The target is a bacterial reactive intermediate/imine deaminase.

Target sequence: MKIISTPDAPPSTSPVSQAVACNGFVFIGGQMPRDSLDGSIPVEPARQMALTLQHCRALLHAAGSGPERVALVTVFLTDLSIKPLVNEAFSKFFGAHRPARNLVEVSAIGEGAIVEVAMIAAL

Starting minibinder: GSKTVTARVTLEFPADGSEKRIVKYEIVADSDDDDDNDEALASMALALAIQSGQSPAAAELFNGEDMSVEVEVEDLGDGRREVTVRVTVRN

Structure prediction before any mutation:
């Protein structure tokens, strides 16, 4: 098992498992919409979604993968009404690629976040 | 050593076909060593548990020399399922 990290995604509050590579896959841990420089979380759902996907992209790249190799995305939302916003962000991030998706409502994520994204991709 | 992360998730599949919901979940890590990668493994186990509530066989595709994935699905009735996923990673 190989630990994947990059300074281009926020450090975790525990030491260092932003993602792991194992068995021909990279497993990206749940990414929060936290700014990499100051740790803040934007208020706007669209900016949270864009920033979270930016972190996922950085980790995919650090693993030697990319958005076109993503097999499964899990999106945690505090409010399912923003699903059209998630769909728009996915179209921009994945282009013509269509990964499998879990879209799941949760009661809370924390720190003012309304979205969190995890990914499984091929290496 | 080895590390096992277990996710247990209760999912609700609404009769109207709307998106499934997490009713509750629990994540437990059991490790022989102090280990810094629990968050990624926990996220993996949870994602696989959510997916396996719909397609249980798919999780076994991640089995390999360094990793095993075990899935148990229990139908609770009334549109709910309890899914347990155990991910074991070997070093």
């Amino acid at each position: 098992m190989k630990i994947i990290s990059t300074p281009d995604a926020p450090p975790s509050t525990s030491p260092v498992s932003q993602a792991v590579a194992c068995n021909g896959f990279v497993f990206i841990g749940g990414q929060m919409p936290r700014d990499s420089l100051d740790g803040s979380i934007p208020v706007e759902p669209a900016r949270q979604m864009a920033l979270t996907l930016q972190h996922c992209r950085a980790l995919l790249h650090a693993a030697g993968s990319g958005p076109e190799r993503v097999a499964l995305v899990t999106v945690f939302l505090t409010d399912l009404s923003i699903k059209p916003l998630v769909n728009e962000a996915f179209s921009k991030f994945f282009g013509a690629h269509r990964p499998a998706r879990n879209l799941v409502e949760v009661s809370a994520i924390g720190e003012g976040a309304i979205v969190e994204v995890a990914m499984i991709a091929a290496l | 050593g080895s590390k096992t992360v277990t996710a247990r998730v209760t999912l609700e599949f609404p009769a109207d076909g709307s998106e499934k919901r997490i009713v509750k979940y629990e994540i437990v890590a059991d490790s022989d060593d102090d280990d810094d990668n629990d968050e990624a493994l926990a996220s993996m186990a949870l994602a696989l548990a959510i997916q396996s509530g719909q397609s249980p066989a798919a999780a076994e595709l991640f089995n390999g020399e360094d990793m095993s994935v075990e899935v148990e699905v229990e139908d609770l009735g009334d549109g709910r399922r309890e899914v347990t996923v155990r991910v074991t990673v070997r070093n």

All structures and binding effects here come from computation, not from experiment.

## Variant 1: R21L+L46V+L61A+D66N

Binder L46, in helix 1, rests on target F76. The other three sites make only glancing contact: R21 with target V104 and E105, L61 with F25, and D66 with C22. The combination is predicted to be harmful, so the starting design remains the running best. No reliable bound structure emerges. A shorter valine might fall short of F76, but no single substitution can be blamed.

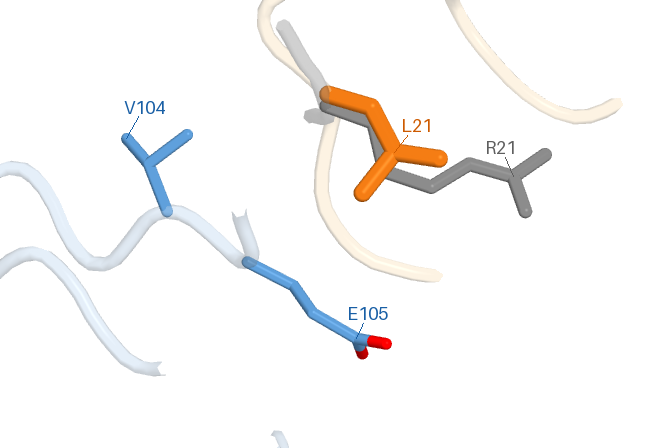
R21L beside target V104 and E105, with the old side chain gray, the new one orange and target residues blue. In every panel, a dashed line is a polar contact in that particular model; a bond that most other predictions lack is treated as absent in the text.

## Variant 2: E39S

Binder E39, in helix 1, grazes target S12 and S17. Serine is predicted to be harmless but brings no gain and is not kept. It sits against target V16, and the tie suggests that the glutamate's charge is dispensable.

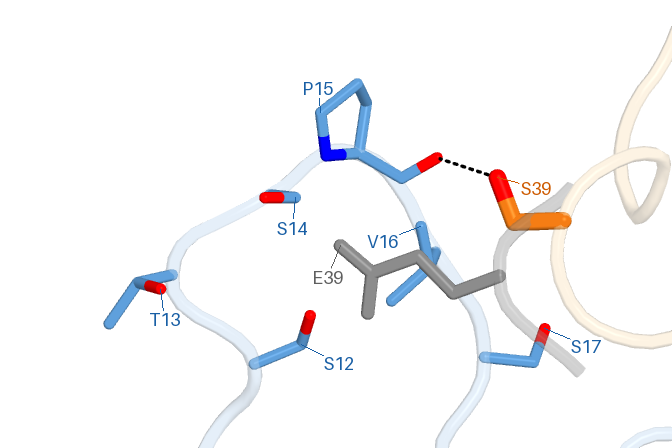
E39S next to target residues S12 through S17.

## Variant 3: F62Q

In helix 2, binder F62 nestles against target F25, F27 and I120, while its backbone hydrogen-bonds to N23. Glutamine is expected to reduce affinity. The binder can no longer be placed with confidence, plausibly because a polar amide is a poor partner for this hydrophobic patch.

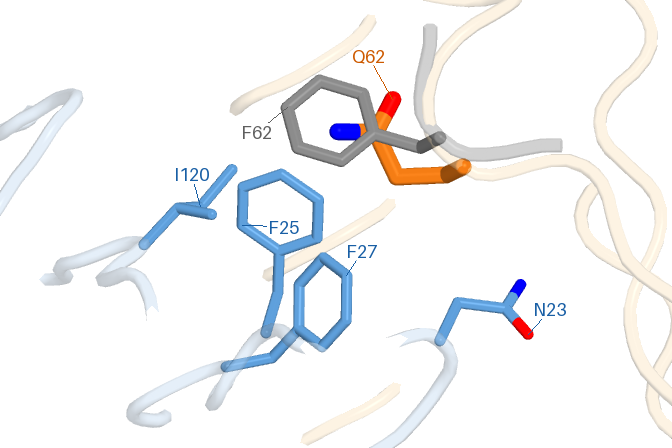
F62Q with target N23, F25, F27 and I120.

## Variant 4: D66K

Binder D66 lies in a loop that just reaches target C22. The charge reversal is inferior by the score, and the binding mode becomes uncertain. So faint an original contact does not explain the loss.

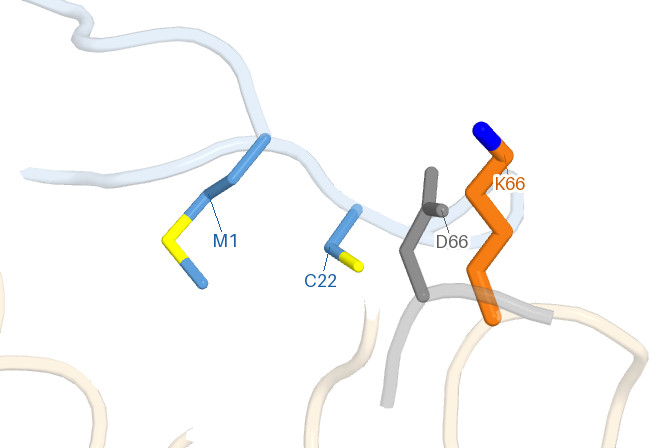
D66K near target M1 and C22.

## Variant 5: I50Y

Binder I50 projects from helix 1 onto the target strand residues F76, N102 and V104. Tyrosine is predicted to be harmful. There is no dependable complex to inspect, but a long ring with a polar tip may not fit the space that isoleucine fills.

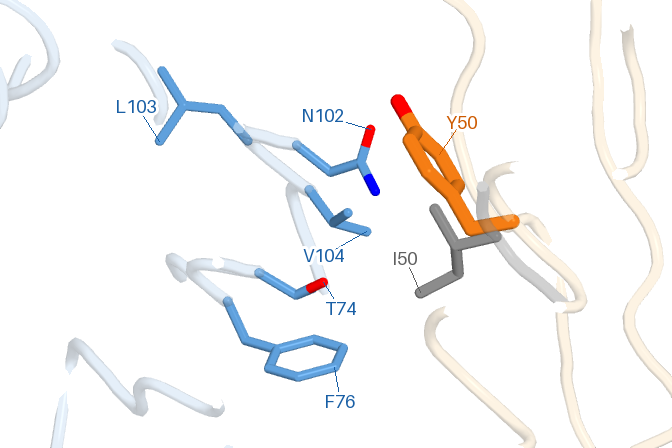
I50Y among target T74, F76, N102, L103 and V104.

## Variant 6: F62I

Isoleucine replaces the binder ring that covers target F25, F27 and I120. This is expected to reduce affinity, and it yields no trustworthy pose. Together with the glutamine result, it suggests that hydrophobicity alone is insufficient and that the ring's size or flat shape matters.

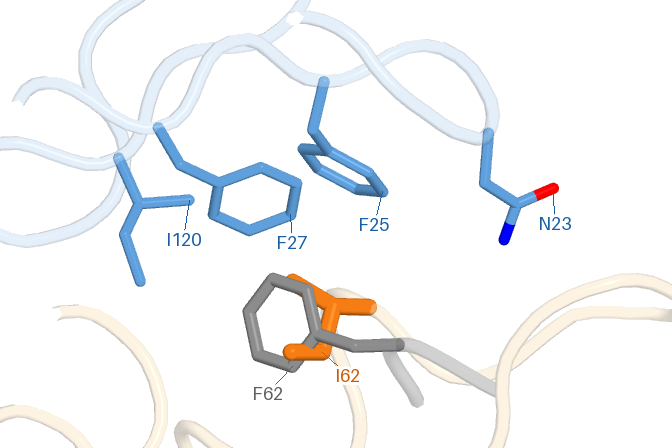
F62I facing target N23, F25, F27 and I120.

## Variant 7: K20M+N37F+E39Y+L48Y

Binder loop residue K20 hydrogen-bonds to target N102. Loop residue N37 brushes target M1, S17 and V20, while in helix 1, E39 skims target S12 and S17 and L48 skims I120. The set is inferior by the score, with no convincing bound arrangement. Three new aromatic rings could crowd the interface, or the lysine's hydrogen bond could be missed.

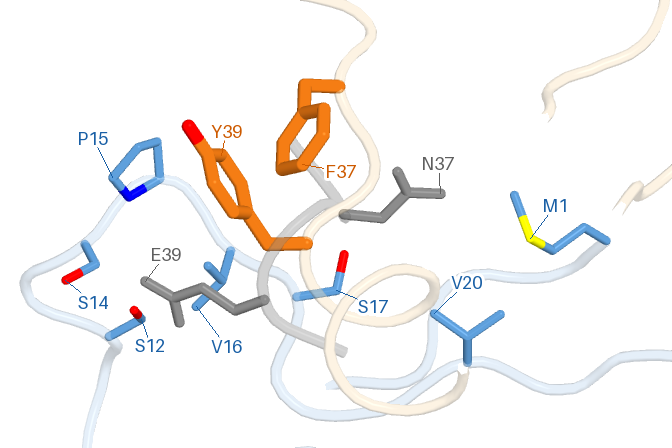
E39Y and N37F near target M1, S12, V16, S17 and V20.

## Variant 8: I22L

Binder I22, in strand 2, leans on target V104. Leucine is expected to enhance affinity, and this variant becomes the running best. L22 now meets target V106 and forms a backbone-to-backbone hydrogen bond with E105. Binder K20 gains its own backbone bond to E105 and a contact with V104, and binder R21 settles against E105. Moving the side-chain branch away from the backbone probably lets this segment pair with the target strand.

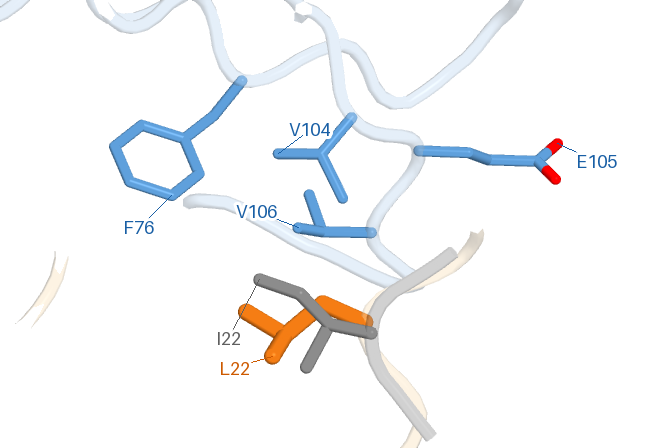
I22L with target F76, V104, E105 and V106.

## Variant 9: Q51R

Binder Q51, in helix 1, lies against target L72 and N102. Arginine is level by the score and is not adopted. It touches the same two residues, so one long side chain seems to stand in for another. Elsewhere, binder E19 gains packing against target K83, without evident benefit.

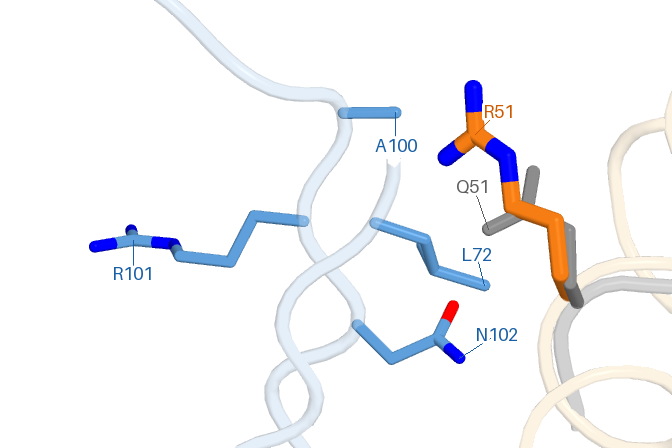
Q51R beside target L72, A100, R101 and N102.

## Variant 10: K3T+L22A+D38E+E39P

Binder L22 contacts target V106 and pairs with the E105 backbone. In helix 1, E39 now rests on target V16, and D38 lightly touches target M1, I3, V16, S17 and V20. Binder K3, in strand 1, grazes M1. The combination is predicted to be very harmful, and no reliable pose results. Alanine removes most of the leucine side chain and proline may distort the helix, though their effects cannot be separated from the rest.

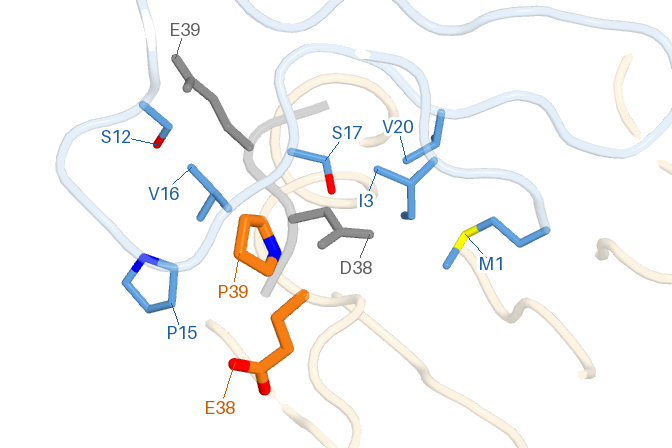
E39P and D38E, laid onto the earlier design's pose, near target M1, I3, V16, S17 and V20.

## Variant 11: D38A

Binder D38 has only marginal contact with the target's N-terminal region, including V16, S17 and V20. Alanine is expected to reduce affinity. It makes no lasting contact, although binder N37 picks up target M1. The contacts offer little explanation, but aspartate often stabilizes the start of a helix and may do so here.

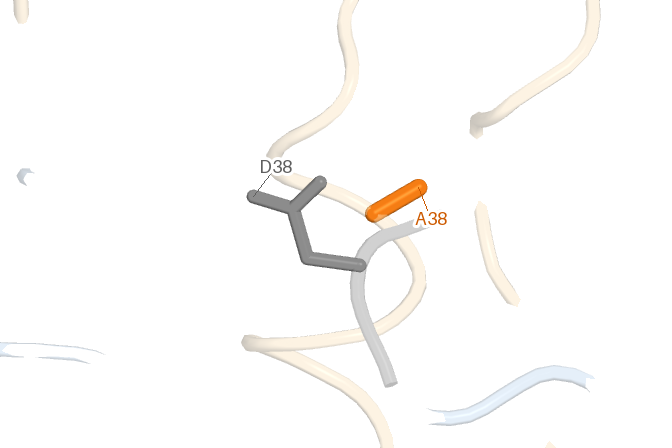
D38A, with the old binder laid onto the new pose and no target residue close enough to draw.

## Variant 12: K20P

Binder K20 lies on target V104 and shares a backbone hydrogen bond with E105. Proline is predicted to be harmless, leaving the running best unchanged. The backbone bond survives, but the V104 contact goes, as does a salt bridge from binder R21 to E105. Two gains may compensate: binder N37 meets target M1, and binder Q54 hydrogen-bonds to target N102.

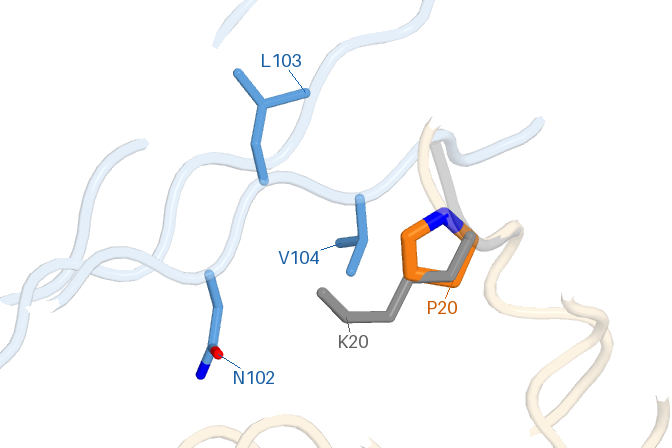
K20P alongside target N102, L103 and V104.

## Variant 13: A40L

Binder A40, in helix 1, tucks against target A19 and V20. Leucine is inferior by the score. It keeps V20 but trades A19 for target I3 and S17. The small methyl group likely allows a close approach of the helix that leucine disturbs.

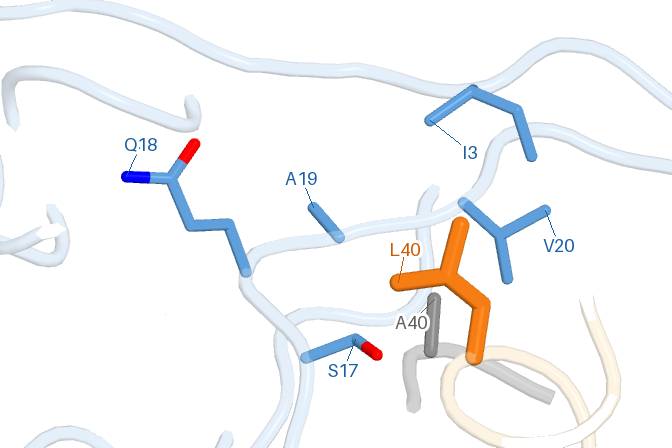
A40L, with the old binder laid onto the new pose, near target I3, S17, A19 and V20.

## Variant 14: K20P+A47S

Binder K20 contacts target V104 and E105, and A47 in helix 1 hydrogen-bonds through its backbone to target N102. The pair is predicted to be helpful, and both substitutions join the running best. The backbone bonds to E105 and N102 persist, and S47 adds a hydrogen bond to target T74. Since K20P alone makes no difference on this background, the new hydroxyl is the likely source of the gain, perhaps with help from the proline.

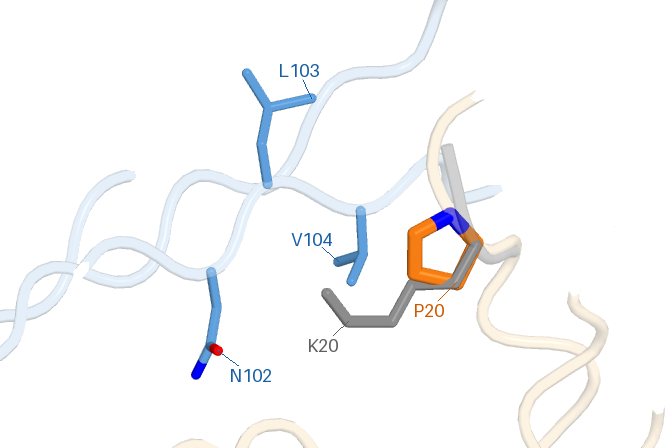
K20P in this variant, with target N102, L103 and V104.

## Variant 15: Q51R

In the running best, binder Q51 touches target L72. Arginine is now expected to enhance affinity and is carried forward. R51 keeps L72 and donates a hydrogen bond to the backbone of target R101, while binder V89 shifts from target M1 to C22. That bond is absent in variant 9, so P20 and S47 may seat the binder in a way that brings it within reach.

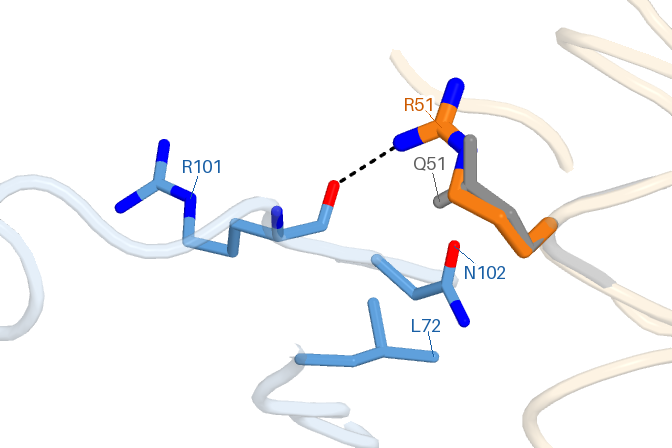
Q51R with target L72, R101 and N102.

## Variant 16: K3I+A57E+N63S+V89I

Binder K3 and A57, the latter in helix 2, have no stable target contact. Loop residue N63 grazes target N23, and V89 in strand 4 rests on target C22. The variant is superior by the score, and all four substitutions are kept. Binder I3 now meets target M1, I89 stays on C22, and F62 gains target A71. E57 remains unengaged and S63 still only brushes N23. Better hydrophobic coverage is a plausible reason, but no substitution is isolated.

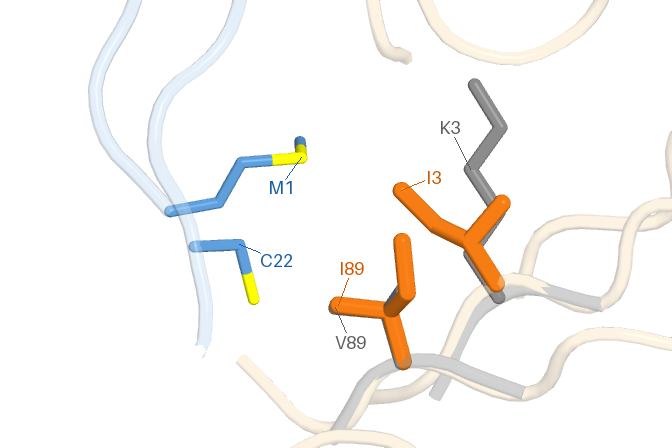
V89I and K3I beside target M1 and C22.

## Variant 17: L22I+N37D+Q54M+F62L

Binder L22 engages target F76, E105 and V106, and N37 lies on target I3 and V20. Q54 in helix 1 hydrogen-bonds to target N102, and F62 covers target F25, A71 and I120. The set is predicted to be harmful. I22 keeps the leucine's contacts and adds target V104, but D37 disengages, M54 loses the hydrogen bond and L62 loses A71. Any of these losses could contribute.

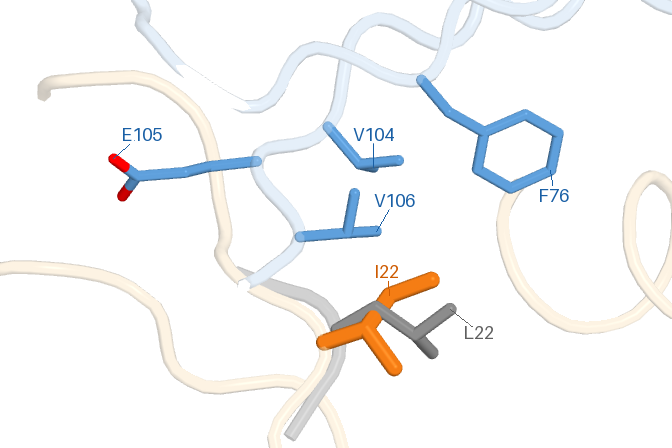
L22I against target F76, V104, E105 and V106.

## Variant 18: T4V

Binder T4, in strand 1, makes no consistent contact with the target. Valine is predicted to be harmless and is not retained. It also stays out of the interface, which fits the lack of change.

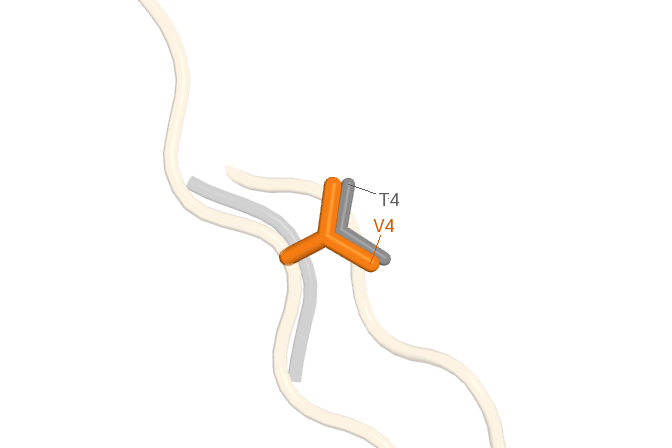
T4V, with no target residue near enough to draw.

## What the predictions favor

The best design overall is variant 16, which carries K3I+K20P+I22L+A47S+Q51R+A57E+N63S+V89I. It is far superior to the start by the score, and its interface is modelled with confidence.

Final sequence: GSITVTARVTLEFPADGSEPRLVKYEIVADSDDDDDNDEALASMALSLAIRSGQSPEAAELFSGEDMSVEVEVEDLGDGRREVTVRVTIRN

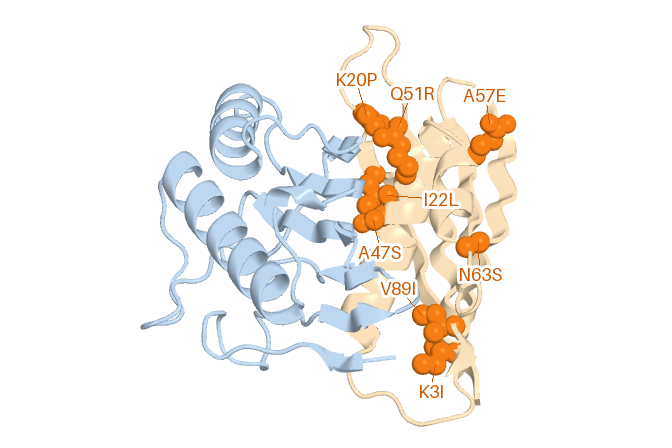
The whole final complex, with the target pale blue, the binder pale orange and side chains that differ from the start as orange spheres.

The predictions favor a binder that covers the target's hydrophobic strand residues and adds well-placed hydrogen bonds. Helix 1 carries much of the interface. It does best with a small alanine at 40, serine at 47 for target T74, isoleucine at 50 for target F76 and V104, and, with P20 and S47 present, arginine at 51 for the target R101 backbone. Binder M44 and L46 add nonpolar contact with target F27 and F76, though neither is varied alone.

Around that helix, leucine is favored at binder position 22, where it accompanies backbone pairing with target E105, and phenylalanine at 62, over target F25 and I120. Isoleucines at binder positions 3 and 89 appear to suit target M1 and C22, with support only from a combined variant.

The predictions argue against leucine at binder position 40, tyrosine at 50 and removal of the ring at 62. They also disfavor D38A and D66K, so even a residue that hardly touches the target should not be assumed free to change.